Designing a minibinder against the nitroimidazole reductase NimA

A phenylalanine in a loop of NimA, a bacterial protein of the pyridoxamine 5'-phosphate oxidase superfamily, lies against two strands of a 92-residue starting minibinder. The structures and binding effects that follow, however plausible, are computed rather than measured.

Target sequence: MRKDVTDDPAIVAEVLRAAEFMSLAVQDAQGLYCVPVNFACRDGVLFFHSAKKGRKIEALRRAEAAGTSVAFSAATDLKVKTGDKACQWGYTFRCVLGSGTVRELSDPAEARAGLGVIMAKYAGSDDFPYDEGILTKTAVLALRVGQATARLKLA

Starting binder: GDDIRKALELVRQAQENDDEEAADEAEKLLLEIYKNADDDDDDDDDISFEEVPVNGKTKVMVVSGNNLFLFVMILKAIIEKAKKSIRKKKKQ

A model of the two together, with the target as the first chain:
Amino acid sequence: MRKDVTDDPAIVAEVLRAAEFMSLAVQDAQGLYCVPVNFACRDGVLFFHSAKKGRKIEALRRAEAAGTSVAFSAATDLKVKTGDKACQWGYTFRCVLGSGTVRELSDPAEARAGLGVIMAKYAGSDDFPYDEGILTKTAVLALRVGQATARLKLA
Amino acid sequence: GDDIRKALELVRQAQENDDEEAADEAEKLLLEIYKNADDDDDDDDDISFEEVPVNGKTKVMVVSGNNLFLFVMILKAIIEKAKKSIRKKKKQ
């Protein structure tokens, strides 16, 4: 394994905590479908939401039914490194590449808990009244990470 | 599109300027967005990356088509916190 690559769960989790969105890659009948989503990570699970209709949710339900892996990538802290000479130019970043199995959260208590994880990341608190109708309007999904590596290029 | 950006600017004004009128206006606009939102993004190429102000920090949200339910819920939560903070400052 390269010196700047690790599978340490704590490092993977920290990069996933810091990254603001991820790209999901899912196979469907039309081919590969790759889309950015907001997500929040807790205990090796990536929670995200989707519309209840459309290509994205249909591909995810197919992957769940077939037990096939869904791939993801997330990057954060991207900065151009500059210098007086071209050879000094580059990028610093942190990123995770991974895959796992997806599940749509049909149990309302589970779905509300997943929304809470997302709300904590993007709203700063999961302590707020839910609109009880939200779960009829949006799907909540969990991707259980099966395999992930982090790359930290800090200089 | 334009209504989302108006709502975000009003949220920013509420937080930065302790502006309860901006917070109330943002809440009204978010309610209209929620009412008109759609649970279908099948053919939606209209993905945008929106900066959302959260407690003096900026988060990036991926906003897709007319499926805006969770996005509105997040902004609503942010507004509620801003209104509570503004009201506490007025009592002091």

The binder's strands meet target Phe21, Pro36 and Asn38, its third helix runs along target Met119, Tyr122 and Phe128, and its acidic loop lies near target Lys53 and Lys56. Every substitution is in the binder, and each mutant is compared with the running best, initially the starting design.

1. What does D42E+I74L+A77V do? It is predicted to be neutral, and the starting design stays. In the acidic loop, Glu42 lacks the aspartate's hydrogen bond to the target's Arg55 backbone. In the third helix, Leu74 keeps target Tyr122 and Ala123 but leaves Met119, while Val77 trades target Phe128 for Ala123. New packing elsewhere may offset the losses.

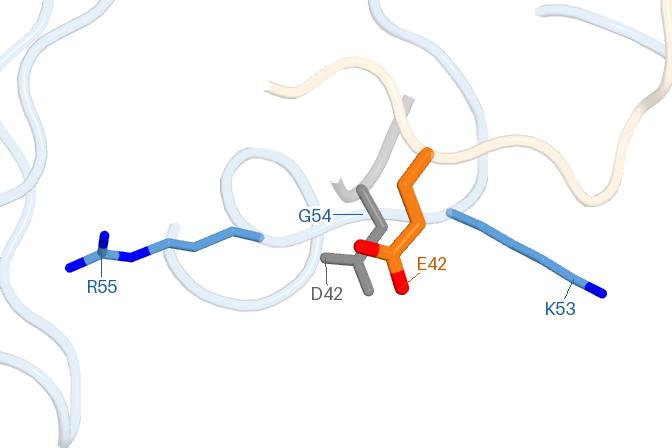
D42E near target Lys53, Gly54 and Arg55, with the old side chain gray, the new one orange and target residues blue. Only one of the repeated predictions is pictured each time, with dashes for its possible hydrogen bonds; a bond that most other predictions lack is treated as absent in the text.

2. How does F49L fare in the first strand? The modelled interface deteriorates, and Phe49 stays. Its ring spans target Phe21 and Pro36, whereas leucine reaches only Phe21. A flat aromatic face probably covers this nonpolar patch better than a smaller, branched side chain.

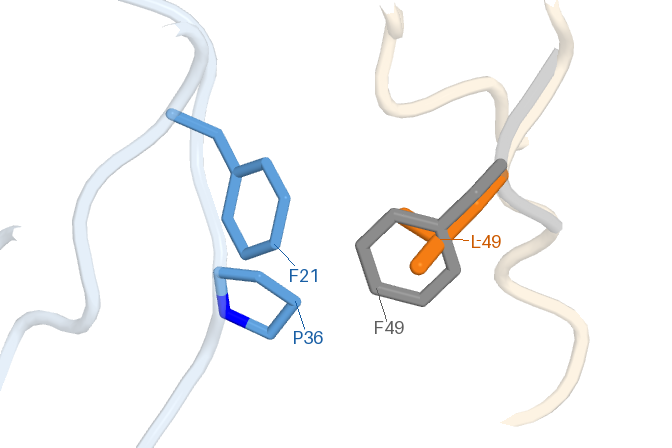
F49L with target Phe21 and Pro36.

3. What follows from F69Y in the third helix? The predicted effect is neutral, so it is not adopted. Either ring rests on target Ile134 and Lys137, and the added hydroxyl finds no hydrogen-bond partner on the target.

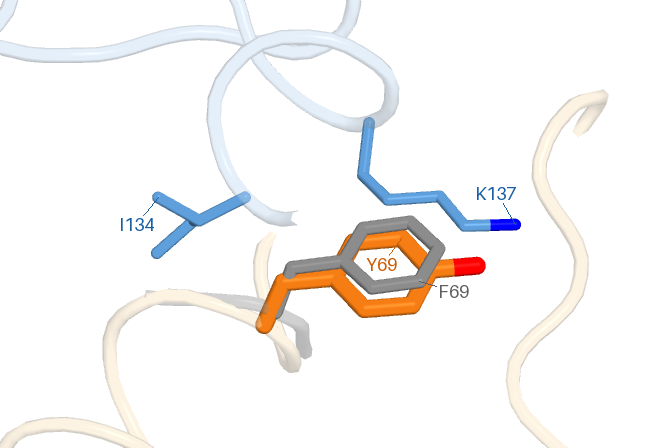
F69Y with target Ile134 and Lys137.

4. What about D39E+V62M+F69V? This mutant is a poorer predicted binder and is dropped. Loop residue 39 gives up backbone hydrogen bonds with target Lys52 and Lys53 and lies against Lys137. In the second strand, Met62 keeps the backbone bond to target Asn38 and gains Val37, but no longer packs against Phe21 or Asn38. Val69 retains the phenylalanine's partners. The cost cannot be assigned to one substitution.

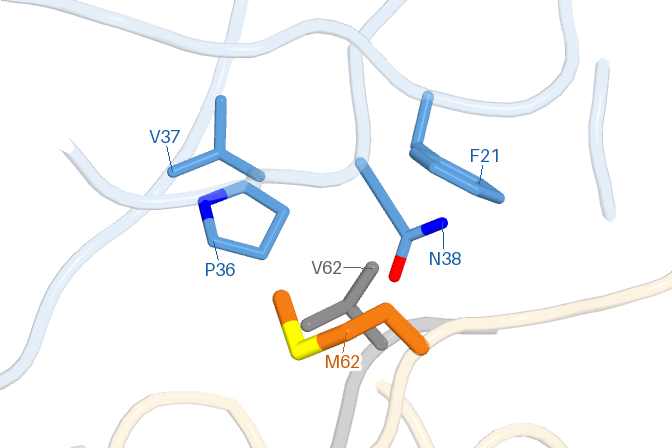
V62M with target Phe21, Pro36, Val37 and Asn38.

5. How does the third helix respond to I74H? The result is computed to be strongly unfavorable, with no reliable placement of the binder. Ile74, which stays, nestles against target Met119, Tyr122 and Ala123. A polar imidazole presumably suits this greasy surface poorly, whereas leucine was tolerated in the first mutant.

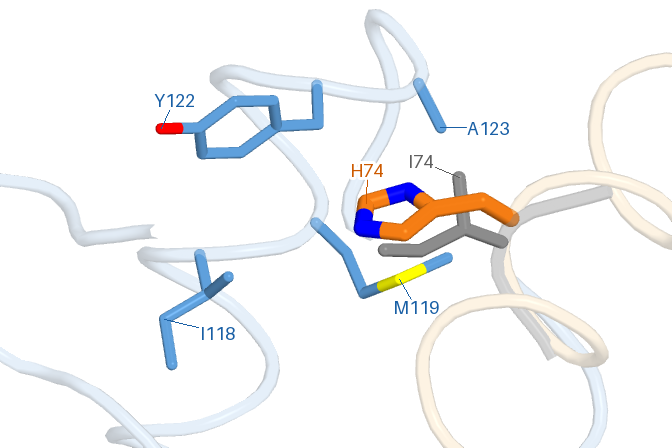
I74H with target Ile118, Met119, Tyr122 and Ala123.

6. What happens with I47D+F49W in the first strand? The mutant is far inferior by the score and is discarded; its bound arrangement is uncertain. Both original residues lie on target Pro36, and Phe49 also on Phe21. A charge on this nonpolar patch, an oversized ring, or both could be responsible.

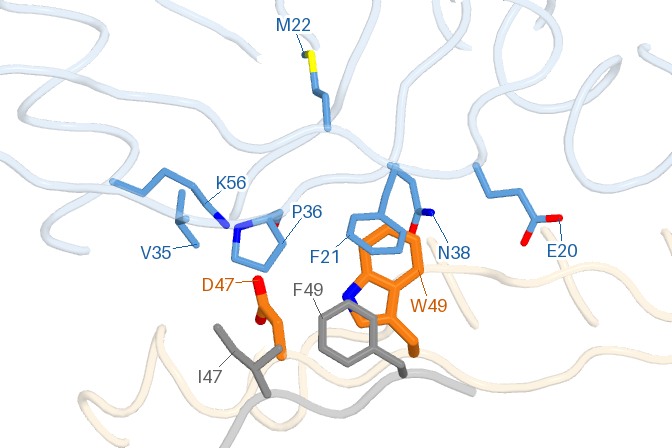
F49W+I47D, laid onto the earlier design's pose, with target Glu20, Phe21, Met22, Val35, Pro36, Asn38 and Lys56.

7. Where does Y34F+F49V+K81Q lead? It is predicted to be deleterious and is set aside. Without a hydroxyl, Phe34 in the second helix cannot hydrogen-bond to target Asp131. Val49 loses hold of target Phe21 and Pro36, and Gln81 lacks the lysine's bond to the target's Gly124 backbone. The loss at position 49 echoes F49L, though it is not isolated here.

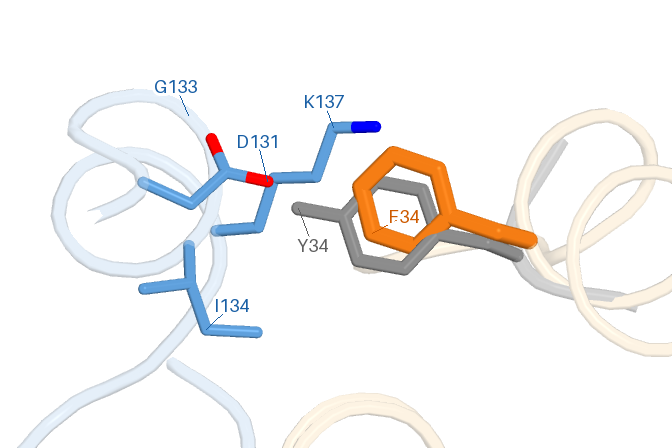
Y34F with target Asp131, Gly133, Ile134 and Lys137.

8. What is the effect of N67D+E80Y? The modelled interface improves, making this the running best. Loop residue 67 shifts from target Ala51 to His49, a plausible partner for a carboxylate. In the third helix, Glu80 has no lasting contact, but Tyr80 lies against target Phe128 and Pro129, ring on rings. Either substitution or both may supply the gain.

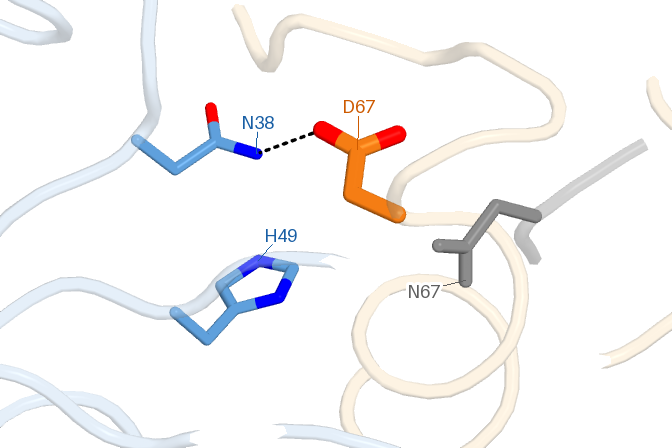
N67D with target Asn38 and His49, the old binder laid onto the new pose.

9. How does V60L perform in the second strand? It is computed to be unfavorable, so Val60 remains. Leucine keeps the backbone hydrogen bond and packing with target Glu20 but loses Phe21. Elsewhere, binder Tyr34 loses its bond to target Asp131, while binder Lys76 gains a salt bridge there.

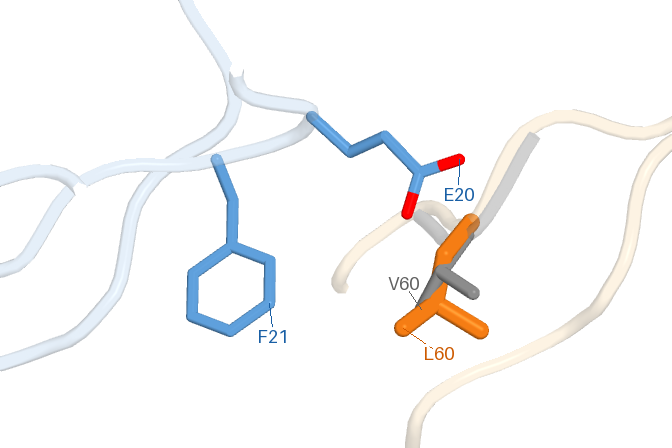
V60L with target Glu20 and Phe21.

10. And V60F at the same position? Predicted binding is essentially unchanged, and valine is kept. Phe60 also loses target Phe21, so that loss alone cannot explain the leucine result. It makes backbone bonds to target Asn38 as well as Glu20, which may compensate.

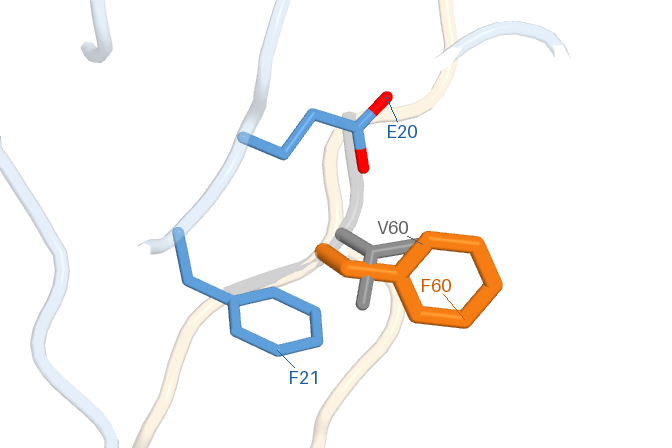
V60F with target Glu20 and Phe21.

11. What does A77L bring to the third helix? It gives a poorer predicted binder, and Ala77 stays. Alanine touches target Phe128; leucine adds Ala123 and Ser125, but binder Tyr80 loses target Pro129. The extra bulk may disturb the neighboring ring's fit.

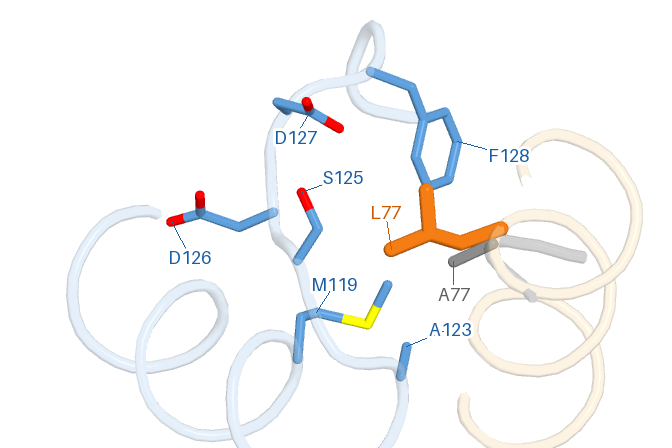
A77L with target Met119, Ala123, Ser125, Asp126, Asp127 and Phe128.

12. How does K81H fare further along that helix? It is predicted to be beneficial and is carried forward. In the running best, Lys81 hydrogen-bonds to the target's Ala123 backbone. His81 instead rests on target Ser125 and bonds to the Asp127 backbone. A compact ring that both packs and hydrogen-bonds may suit this polar loop better than a flexible lysine.

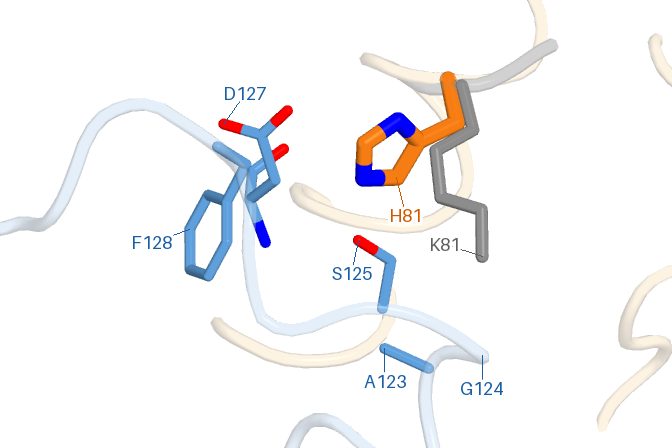
K81H with target Ala123, Gly124, Ser125, Asp127 and Phe128.

13. What comes of A77V+Y80K? The pair is inferior by the score and is not kept. Val77 adds target Met119 and Ala123 to its Phe128 contact, but Lys80 only grazes target Asp127, abandoning Phe128 and Pro129. Since A77V appeared earlier in a neutral mutant, the missing tyrosine is the likelier cause, though this is unproven.

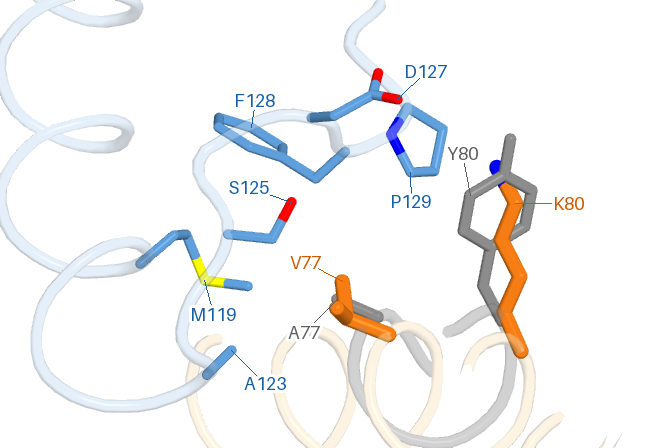
A77V+Y80K with target Met119, Ala123, Ser125, Asp127, Phe128 and Pro129.

14. What about Y34F+D45S+L70P? The modelled interface deteriorates, and the running best stands. Phe34 swaps the bond to target Asp131 for packing on Ile134, and loop residue 45 loses a glancing contact with target Tyr33. Pro70 keeps target His49 but exchanges Leu115 for Thr138. Proline lacks an amide hydrogen and may strain the third helix, although its share of the cost is unknown.

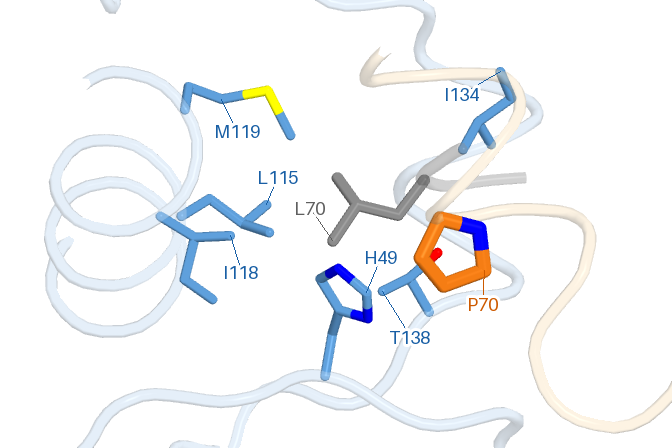
L70P with target His49, Leu115, Ile118, Met119, Ile134 and Thr138.

15. How does D39P+I47F+K59R compare? It is superior by the score and becomes the running best. Pro39 forfeits a salt bridge to target Lys137, and Phe47 takes over the isoleucine's place on target Pro36. In the second strand, Lys59 only brushes target Glu20, Lys121 and Tyr122; Arg59 packs against them, forming a salt bridge with Glu20 and a hydrogen bond to the Lys121 backbone. Its broad guanidinium group is a plausible source of the gain, but is not tested alone.

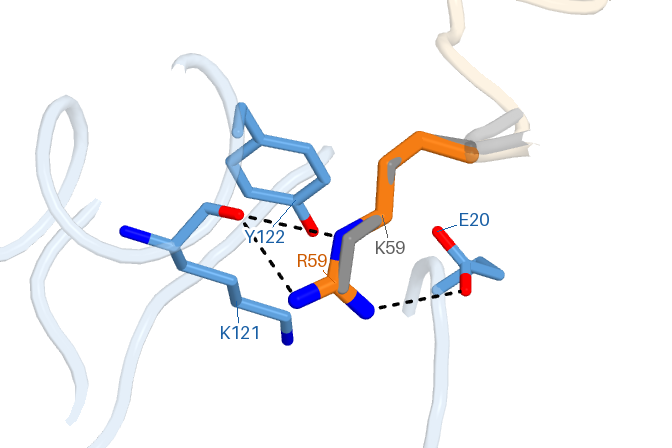
K59R with target Glu20, Lys121 and Tyr122.

16. What does D40N do in the acidic loop? It is predicted to be neutral, so Asp40 stays. The salt bridge to target Lys53 becomes a hydrogen bond and the packing persists, suggesting that the charge is dispensable here.

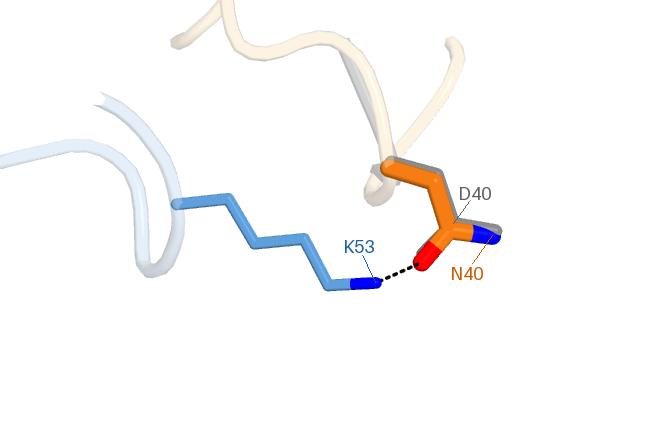
D40N with target Lys53.

The overall best is mutant 15, which carries D39P+I47F+K59R+N67D+E80Y+K81H. It is a far better predicted binder than the starting design, and its interface is modelled with confidence.

Final binder: GDDIRKALELVRQAQENDDEEAADEAEKLLLEIYKNADPDDDDDDDFSFEEVPVNGKTRVMVVSGNDLFLFVMILKAIIYHAKKSIRKKKKQ

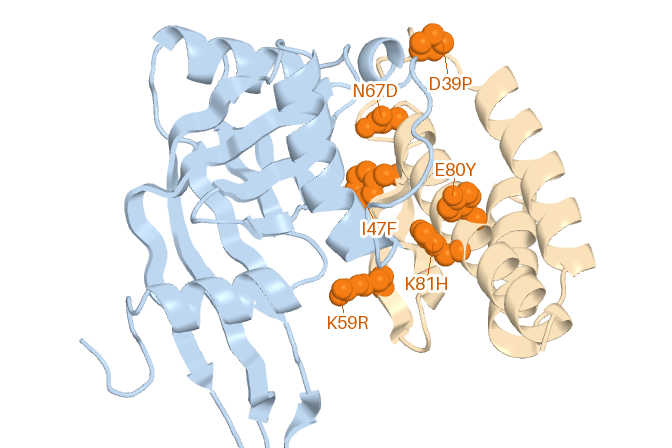
The final complex, with the target pale blue, the binder pale orange and side chains that differ from the start as orange spheres.

The predictions favor nonpolar cover on two parts of this target. Over target Phe21 and Pro36, the binder's strands supply Phe49, a hydrophobic residue at 47, and valines at 60 and 62 whose backbones bond to target Glu20 and Asn38. Along the target's helical face, binder Leu70 meets Leu115, while binder Met73 and an aliphatic residue at 74 cover Met119. A small residue at 77 and a histidine at 81 suit the loop around target Phe128.

With less certainty, because they arrive in combinations, the predictions favor tyrosine at 80 against target Phe128 and Pro129, aspartate at 67 bonding to target His49 and Thr138, and arginine at 59 pairing with target Glu20. Binder positions 40 and 69 tolerate conservative substitutions. The predictions argue against shrinking Phe49, histidine at 74 and leucine at 60 or 77 and, more tentatively, against a charge at 47, tryptophan at 49, proline at 70 or lysine at 80.